The target is a SUKH superfamily protein from Desmospora activa.

Target sequence: MQWENGEKLDDHLIREMERYFGFRLPLDFVNVVKQYDGGRPVQYFFDYDRRKRVMFGELLSFNPNKKFNAVSAYGSLYEDEDIELPKELVPFALDPAGNLYCFDYSQDNIRPSVVFVDHEGSEDVDYICDTFTDLVNKLYLDR

Starting binder: NDEDEEEDEDLVRQLIRQRRYINRLAREGQDVSSNERFFEEVVAFHAKDPNLARLIAQNRDALQ

Predicted complex (target, then binder):
Amino acid sequence: MQWENGEKLDDHLIREMERYFGFRLPLDFVNVVKQYDGGRPVQYFFDYDRRKRVMFGELLSFNPNKKFNAVSAYGSLYEDEDIELPKELVPFALDPAGNLYCFDYSQDNIRPSVVFVDHEGSEDVDYICDTFTDLVNKLYLDR
Amino acid sequence: NDEDEEEDEDLVRQLIRQRRYINRLAREGQDVSSNERFFEEVVAFHAKDPNLARLIAQNRDALQ
Repeated sequence: MQWENGEKLDDHLIREMERYFGFRLPLDFVNVVKQYDGGRPVQYFFDYDRRKRVMFGELLSFNPNKKFNAVSAYGSLYEDEDIELPKELVPFALDPAGNLYCFDYSQDNIRPSVVFVDHEGSEDVDYICDTFTDLVNKLYLDR
Repeated sequence: NDEDEEEDEDLVRQLIRQRRYINRLAREGQDVSSNERFFEEVVAFHAKDPNLARLIAQNRDALQ
């Protein structure tokens, strides 16, 4: 996968974010974000369940000083106390409408799955796939 | 058929939600230039399909 608009991210920041969230980030994700923090994939459609051409937008930055960053997104997941979400969600990306892709550590705090959280819908957590690499391999542009 | 029409309508709803988000960011004072360029790219891609082009045209006010 080719990534656009990303920046290099220091290993020190990655470890600080892991301490902040309380989880180790998946190695396949770390290998991408070290070079393409806040980047956008050049292929951005995927299908899941019955939906077609669902969009991946861009990676959240793991630098908390950036505009769209994982720390701020984590805070926004839990601002509404009427919404019951597991605290084991770590947001890592946005769709183009500002909804979140998250690592879900609720079933395995070492090997998270990938889920989607829709802020405008039912606030449901939709399972997408098992790994970040699985999501990237689902991405296409022409079908 | 009804399933293809529902998929096309879902795609247009995704575009409307994307436009709403961009407009919200703009009202908050954010630089939305990259969001606008990406939105235009996605609209142009979908407009190659005549059914989606019709639905996009029918929803022009919501996509501005």

Every structure and outcome here is computed, and nothing has been measured.

Problem: How does the starting binder respond to the mutations Tyr21→Ser, Glu41→Leu and Phe45→Leu?

Solution: Predicted affinity decreases sharply, and no reliable pose emerges. The original binder rests Tyr21 on target Pro96, Ala97 and Gly98, hydrogen-bonds Glu41 to target Tyr44, and lays Phe45 against target Phe45 and Arg53. Removing the rings and the carboxylate together may leave too little support.

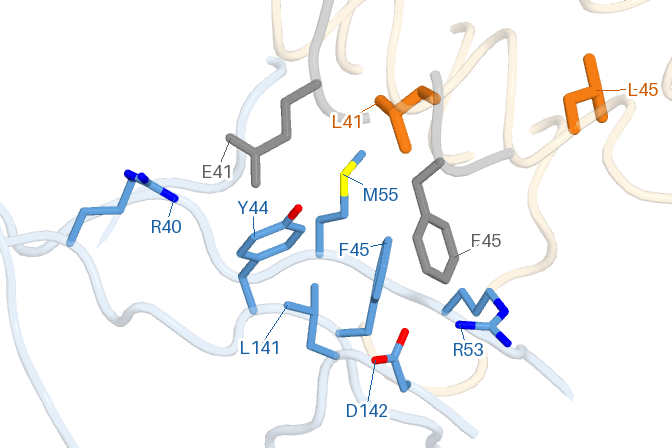
Phe45→Leu and Glu41→Leu overlaid on the earlier pose near target Tyr44, Phe45 and Arg53, with old side chains gray, new ones orange and target residues blue. Only one of the repeated predictions is pictured each time, with dashes for its possible hydrogen bonds; the description keeps to bonds found in a majority of the models.

Problem: What does Phe45→His do alone, in the binder's second helix?

Solution: The candidate is predicted to bind better and becomes the parent sequence. Histidine leaves target Phe45 and Arg53 to touch target Leu141 and hydrogen-bond to Asp142, while binder Glu7 and Asp8 form salt bridges with target Arg53. A ring that can hydrogen-bond seems to suit this partly charged patch.

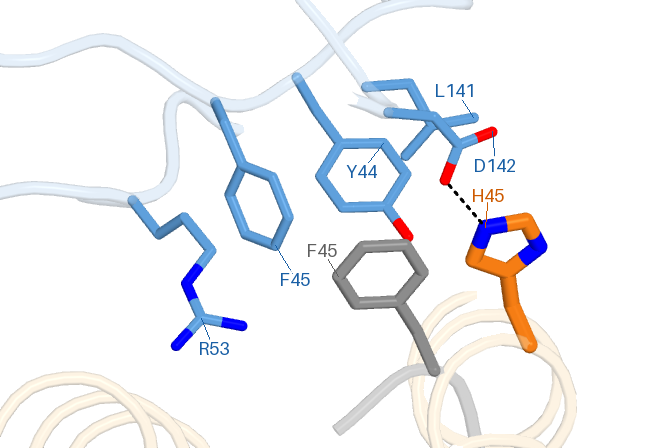
Phe45→His with target Phe45, Arg53, Leu141 and Asp142.

Problem: What follows from Glu7→Asp, Leu25→Val, Gln30→Ile and His46→Tyr?

Solution: The modelled interaction gets weaker. Binder Asp7 lacks glutamate's salt bridges to target Arg53 and Arg143, and Val25 loses leucine's contact with target Phe68. Shorter reach may outweigh the new hydrogen bond from binder Tyr46 to target Asp142.

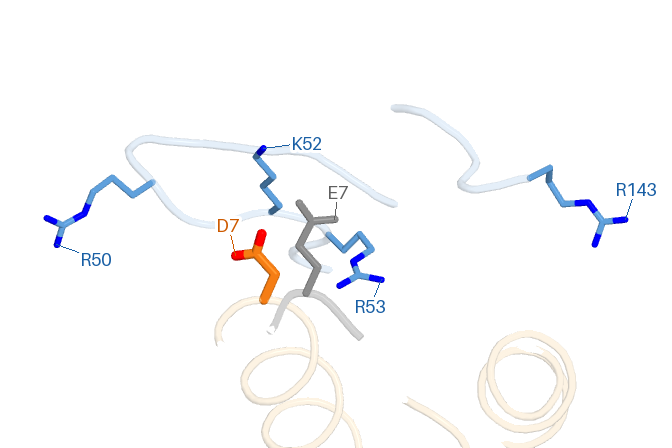
Glu7→Asp with target Lys52, Arg53 and Arg143.

Problem: How does a candidate with Leu11→Phe, Phe38→Ala and His46→Phe fare?

Solution: It scores far below the parent sequence. Binder Phe38 lay against target Arg40, Tyr44, Met55 and Pro96, none of which alanine holds. The new rings find target Arg53 but apparently cannot compensate, and Phe46 cannot make histidine's hydrogen bond to target Tyr44.

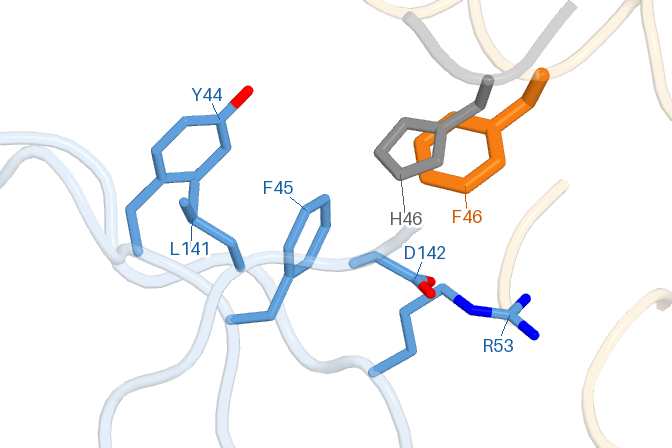
His46→Phe with target Tyr44, Phe45, Arg53 and Asp142.

Problem: What happens with Tyr21→Glu, Phe38→Tyr, Val42→Asp and His46→Tyr?

Solution: This is a much poorer predicted binder, and it docks differently. Binder Val42 sat against target Tyr44 and Met55, whereas Asp42 pairs with target Arg15 and Arg24. Glu21 holds no lasting contact. Placing charges at these nonpolar contacts plausibly disfavors the original site.

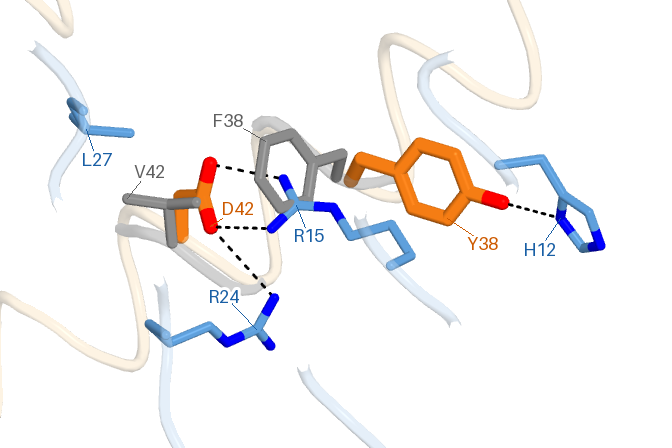
Phe38→Tyr and Val42→Asp near target His12, Arg15 and Arg24, with the old binder overlaid on the new pose.

Problem: Where do Glu7→Gln, Arg24→Asp, Leu25→Phe and Asp31→Ser leave the binder?

Solution: Predicted affinity decreases. Neutral Gln7 still touches target Lys52 but gives up the bonds to target Arg53 and Arg143. Binder His45 also loses target Leu141 and Asp142. A new hydrogen bond between binder Ser31 and target Lys67 seems too little in return.

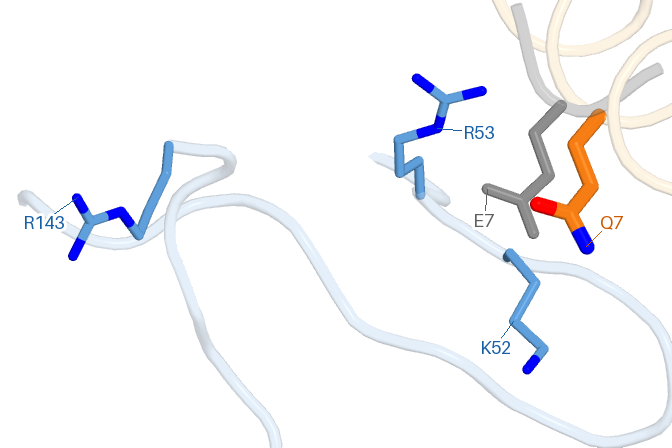
Glu7→Gln with target Lys52, Arg53 and Arg143.

Problem: What is the effect of Tyr21→Val, Asp31→Met and His45→Asp?

Solution: The modelled interaction gets much weaker. The pose shifts, with binder Val21 keeping target Ala97 but trading Gly98 for His119 and Glu120. Binder Asp45 retains none of histidine's contacts, perhaps because target Asp142 repels it.

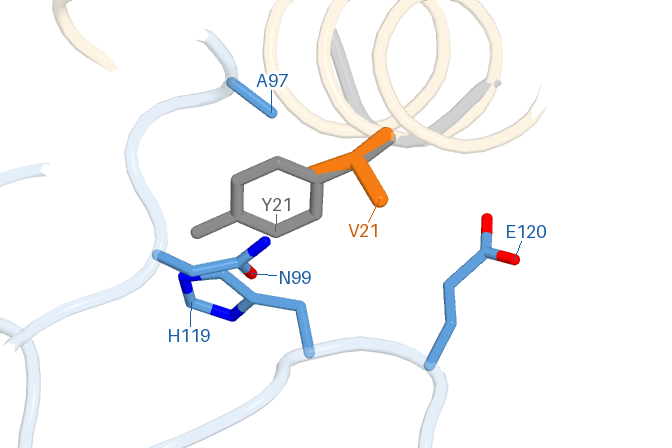
Tyr21→Val near target Ala97, His119 and Glu120, with the old binder overlaid on the new pose.

Problem: How do Leu11→Met, Phe38→Trp and, in the third helix, Leu52→Glu compare with the parent sequence?

Solution: The candidate is predicted to bind worse. Binder Met11 loses leucine's hold on target Phe45 and Met55, and the larger Trp38 also loses target Met55. Although binder Glu52 gains a salt bridge to target Arg53, binder Asp8 loses its own, so the added charge may bring little.

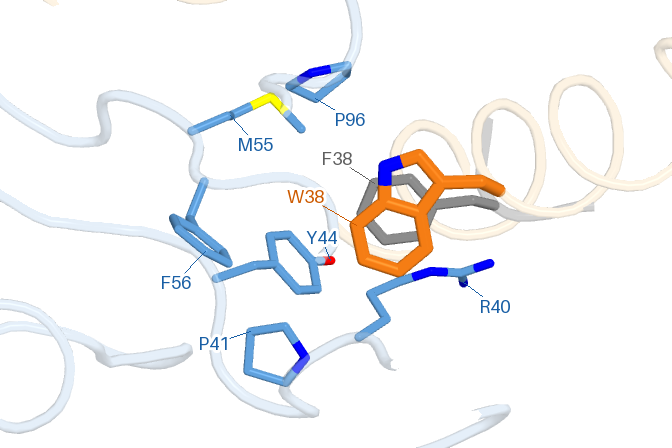
Phe38→Trp with target Arg40, Tyr44, Met55 and Pro96.

Problem: What comes of Leu25→Tyr, Asp31→Met and Val42→Ile?

Solution: Predicted affinity falls steeply, leaving no trustworthy pose. In the parent sequence, Leu25 meets target Phe68, and Val42 meets target Tyr44 and Met55. Larger side chains might crowd these spots, but no single mutation can be blamed.

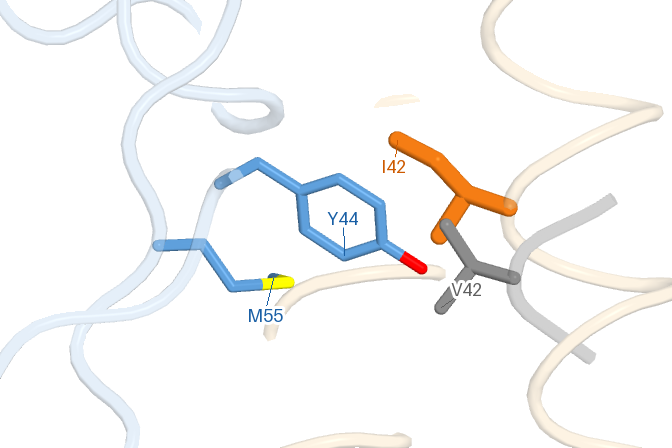
Val42→Ile with target Tyr44 and Met55.

Problem: How does the binder fare with Asp2→Pro, Glu7→Ile, Ser34→Arg and Asn35→Lys?

Solution: The modelled interaction gets stronger, making this the parent sequence. Binder positions 34 and 35 previously only grazed the target. Now Arg34 hydrogen-bonds to the backbone of target Asn5, and Lys35 pairs with target Glu58 while lying against Phe68, so longer reach probably helps.

Binder Ile7 trades salt bridges for packing against target Lys52 and Arg53, showing that charge there is dispensable in this combination. Pro2 makes no lasting contact, and the mutations share the credit.

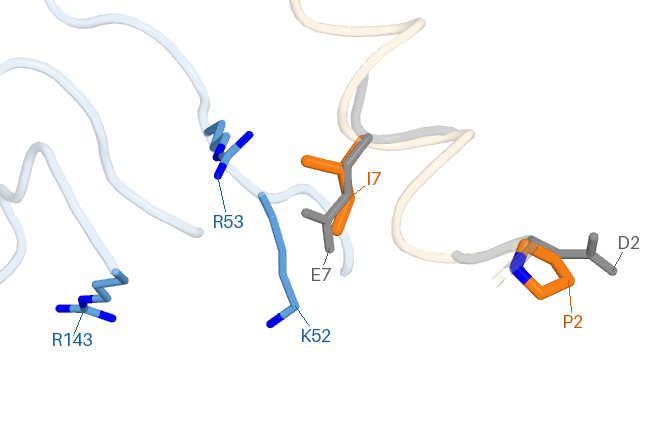
Glu7→Ile and Asp2→Pro with target Lys52, Arg53 and Arg143.

Problem: What do Ile7→Trp, Asp10→Trp and Glu41→Asp do?

Solution: The candidate scores far below the parent sequence and has no dependable pose. Tryptophan cannot reproduce the salt bridge from binder Asp10 to target Arg51, and the bulky rings may crowd that loop. The shorter Asp41 may also miss target Arg40, glutamate's partner.

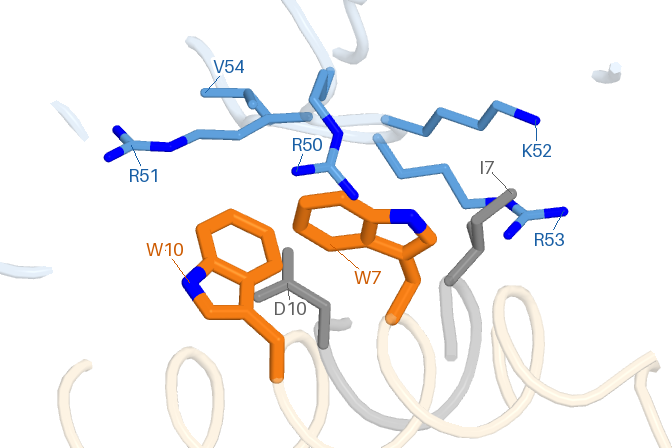
Ile7→Trp and Asp10→Trp with target Arg51, Lys52 and Arg53.

Problem: What does Gln30→Val do by itself, in the loop after the binder's first helix?

Solution: It gives a poorer predicted binder. Glutamine touched target Lys67, while valine makes no lasting contact in this candidate. Farther away, binder Leu11 slips from target Phe45 and Met55 onto Arg53, suggesting an effect beyond the loop.

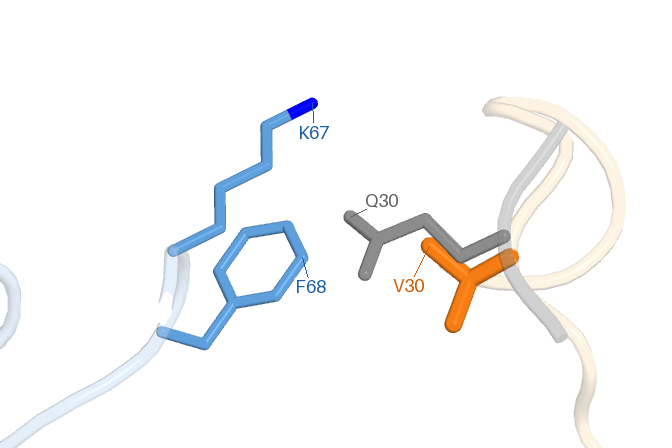
Gln30→Val with target Lys67 and Phe68.

Problem: How does Lys35→Arg, in the second helix, change the prediction?

Solution: Predicted affinity decreases. Arginine keeps lysine's salt bridge to target Glu58 and its contact with Phe68, so the local contacts do not explain the result. Elsewhere, salt bridges come and go, and binder Leu11 again loses target Phe45.

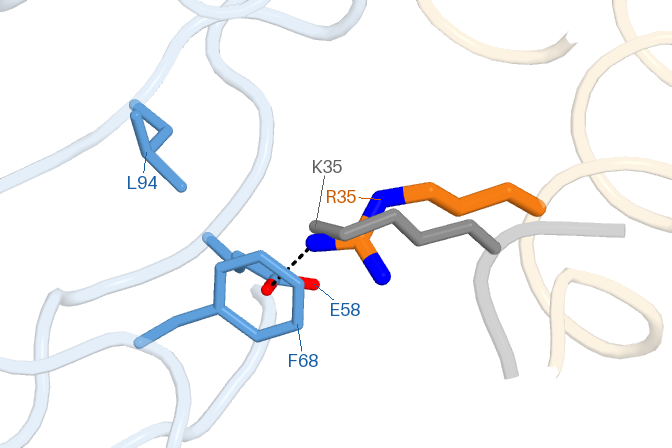
Lys35→Arg with target Glu58, Phe68 and Leu94.

Problem: What results from Leu11→Lys, Tyr21→Leu, Leu25→Tyr and Glu41→Gln?

Solution: The candidate is predicted to bind far worse, with no convincing pose. Binder Lys11 brings charge where leucine met target Phe45 and Met55, Leu21 lacks the ring that covered target Ala97 and Gly98, and Gln41 cannot form a salt bridge with target Arg40. Any of these could contribute.

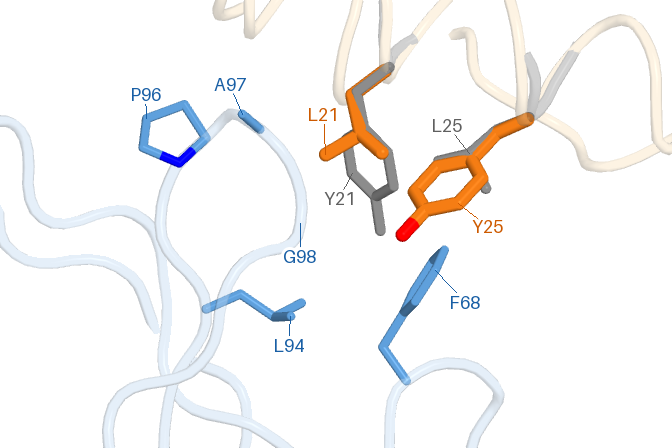
Tyr21→Leu and Leu25→Tyr overlaid on the earlier pose near target Phe68, Ala97 and Gly98.

Problem: What happens when Leu15→Ile, Gln30→Val and His46→Val come together?

Solution: The candidate scores above the parent sequence and replaces it. Binder Val30 now touches target Lys67 and Phe68, while Ile15 brushes target Met55. Val46 gives up the hydrogen bond to target Tyr44, but may make room for binder His45, which gains contact with target Phe45 and a hydrogen bond to the backbone of target Leu141. Since Gln30→Val alone lowered predicted affinity, the other mutations evidently matter.

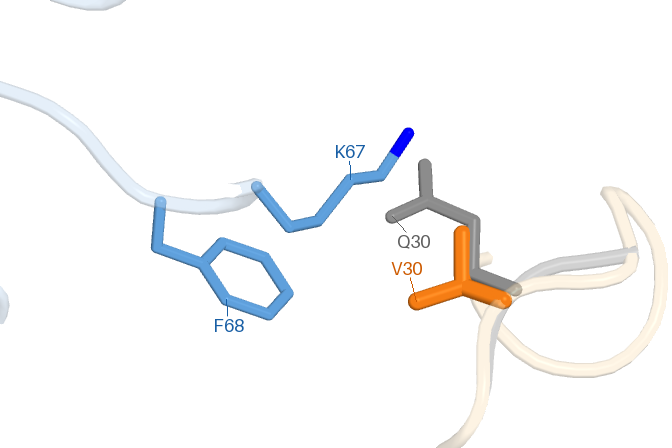
Gln30→Val with target Lys67 and Phe68.

Problem: What is the outcome of Leu11→Ala, Arg24→Gly and Phe38→His?

Solution: The modelled interaction becomes far weaker. Binder Ala11 loses target Phe45 and Met55, and Gly24 forfeits a salt bridge to target Glu120 and may loosen the helix. His38 keeps contact with target Tyr44 and Pro96 and hydrogen-bonds to Arg40, apparently without offsetting the losses.

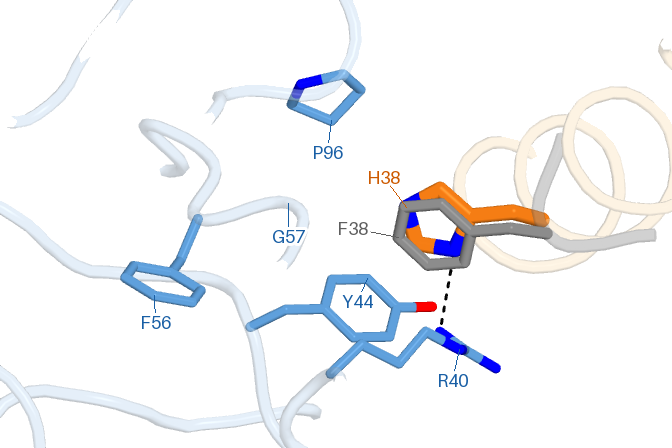
Phe38→His with target Arg40, Tyr44 and Pro96.

The best design carries Asp2→Pro, Glu7→Ile, Leu15→Ile, Gln30→Val, Ser34→Arg, Asn35→Lys, Phe45→His and His46→Val. It is a far better predicted binder than the starting sequence, with a confidently modelled interface.

Final binder: NPEDEEIDEDLVRQIIRQRRYINRLAREGVDVSRKERFFEEVVAHVAKDPNLARLIAQNRDALQ

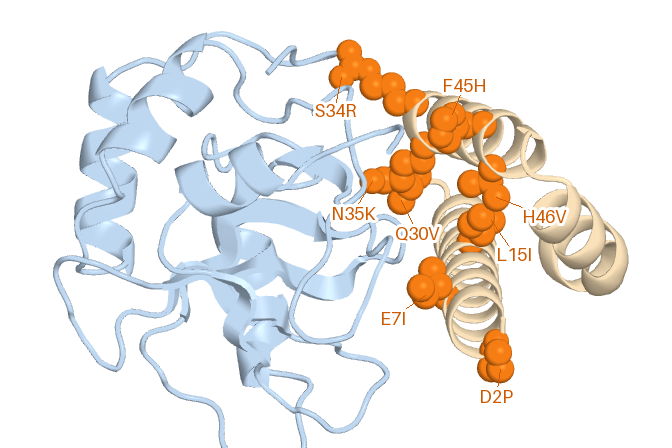
The final complex, with the target pale blue, the binder pale orange and mutated side chains as orange spheres.

The predictions favor a nonpolar core, with binder Leu11 and Val42 against target Phe45, Tyr44 and Met55. They favor rings at binder positions 21 and 38, tyrosine over target Ala97 and Gly98 and phenylalanine against target Arg40, Tyr44 and Pro96, with binder Leu25 on target Phe68. Single mutations support histidine over phenylalanine at binder position 45, and lysine over arginine at 35, facing target Glu58.

Around the core, the favored design matches charges: binder Asp10 with target Arg51, binder Arg24 with target Glu120, and binder Glu41 with target Arg40. Binder Gln14 hydrogen-bonds to the target backbone at Arg53 and Met55, and valine at binder position 30 is favored only with accompanying mutations. The predictions discourage charging or shrinking the core, removing its rings, and adding bulk at binder positions 7, 10, 25 or 42, though these warnings rest on combined mutations.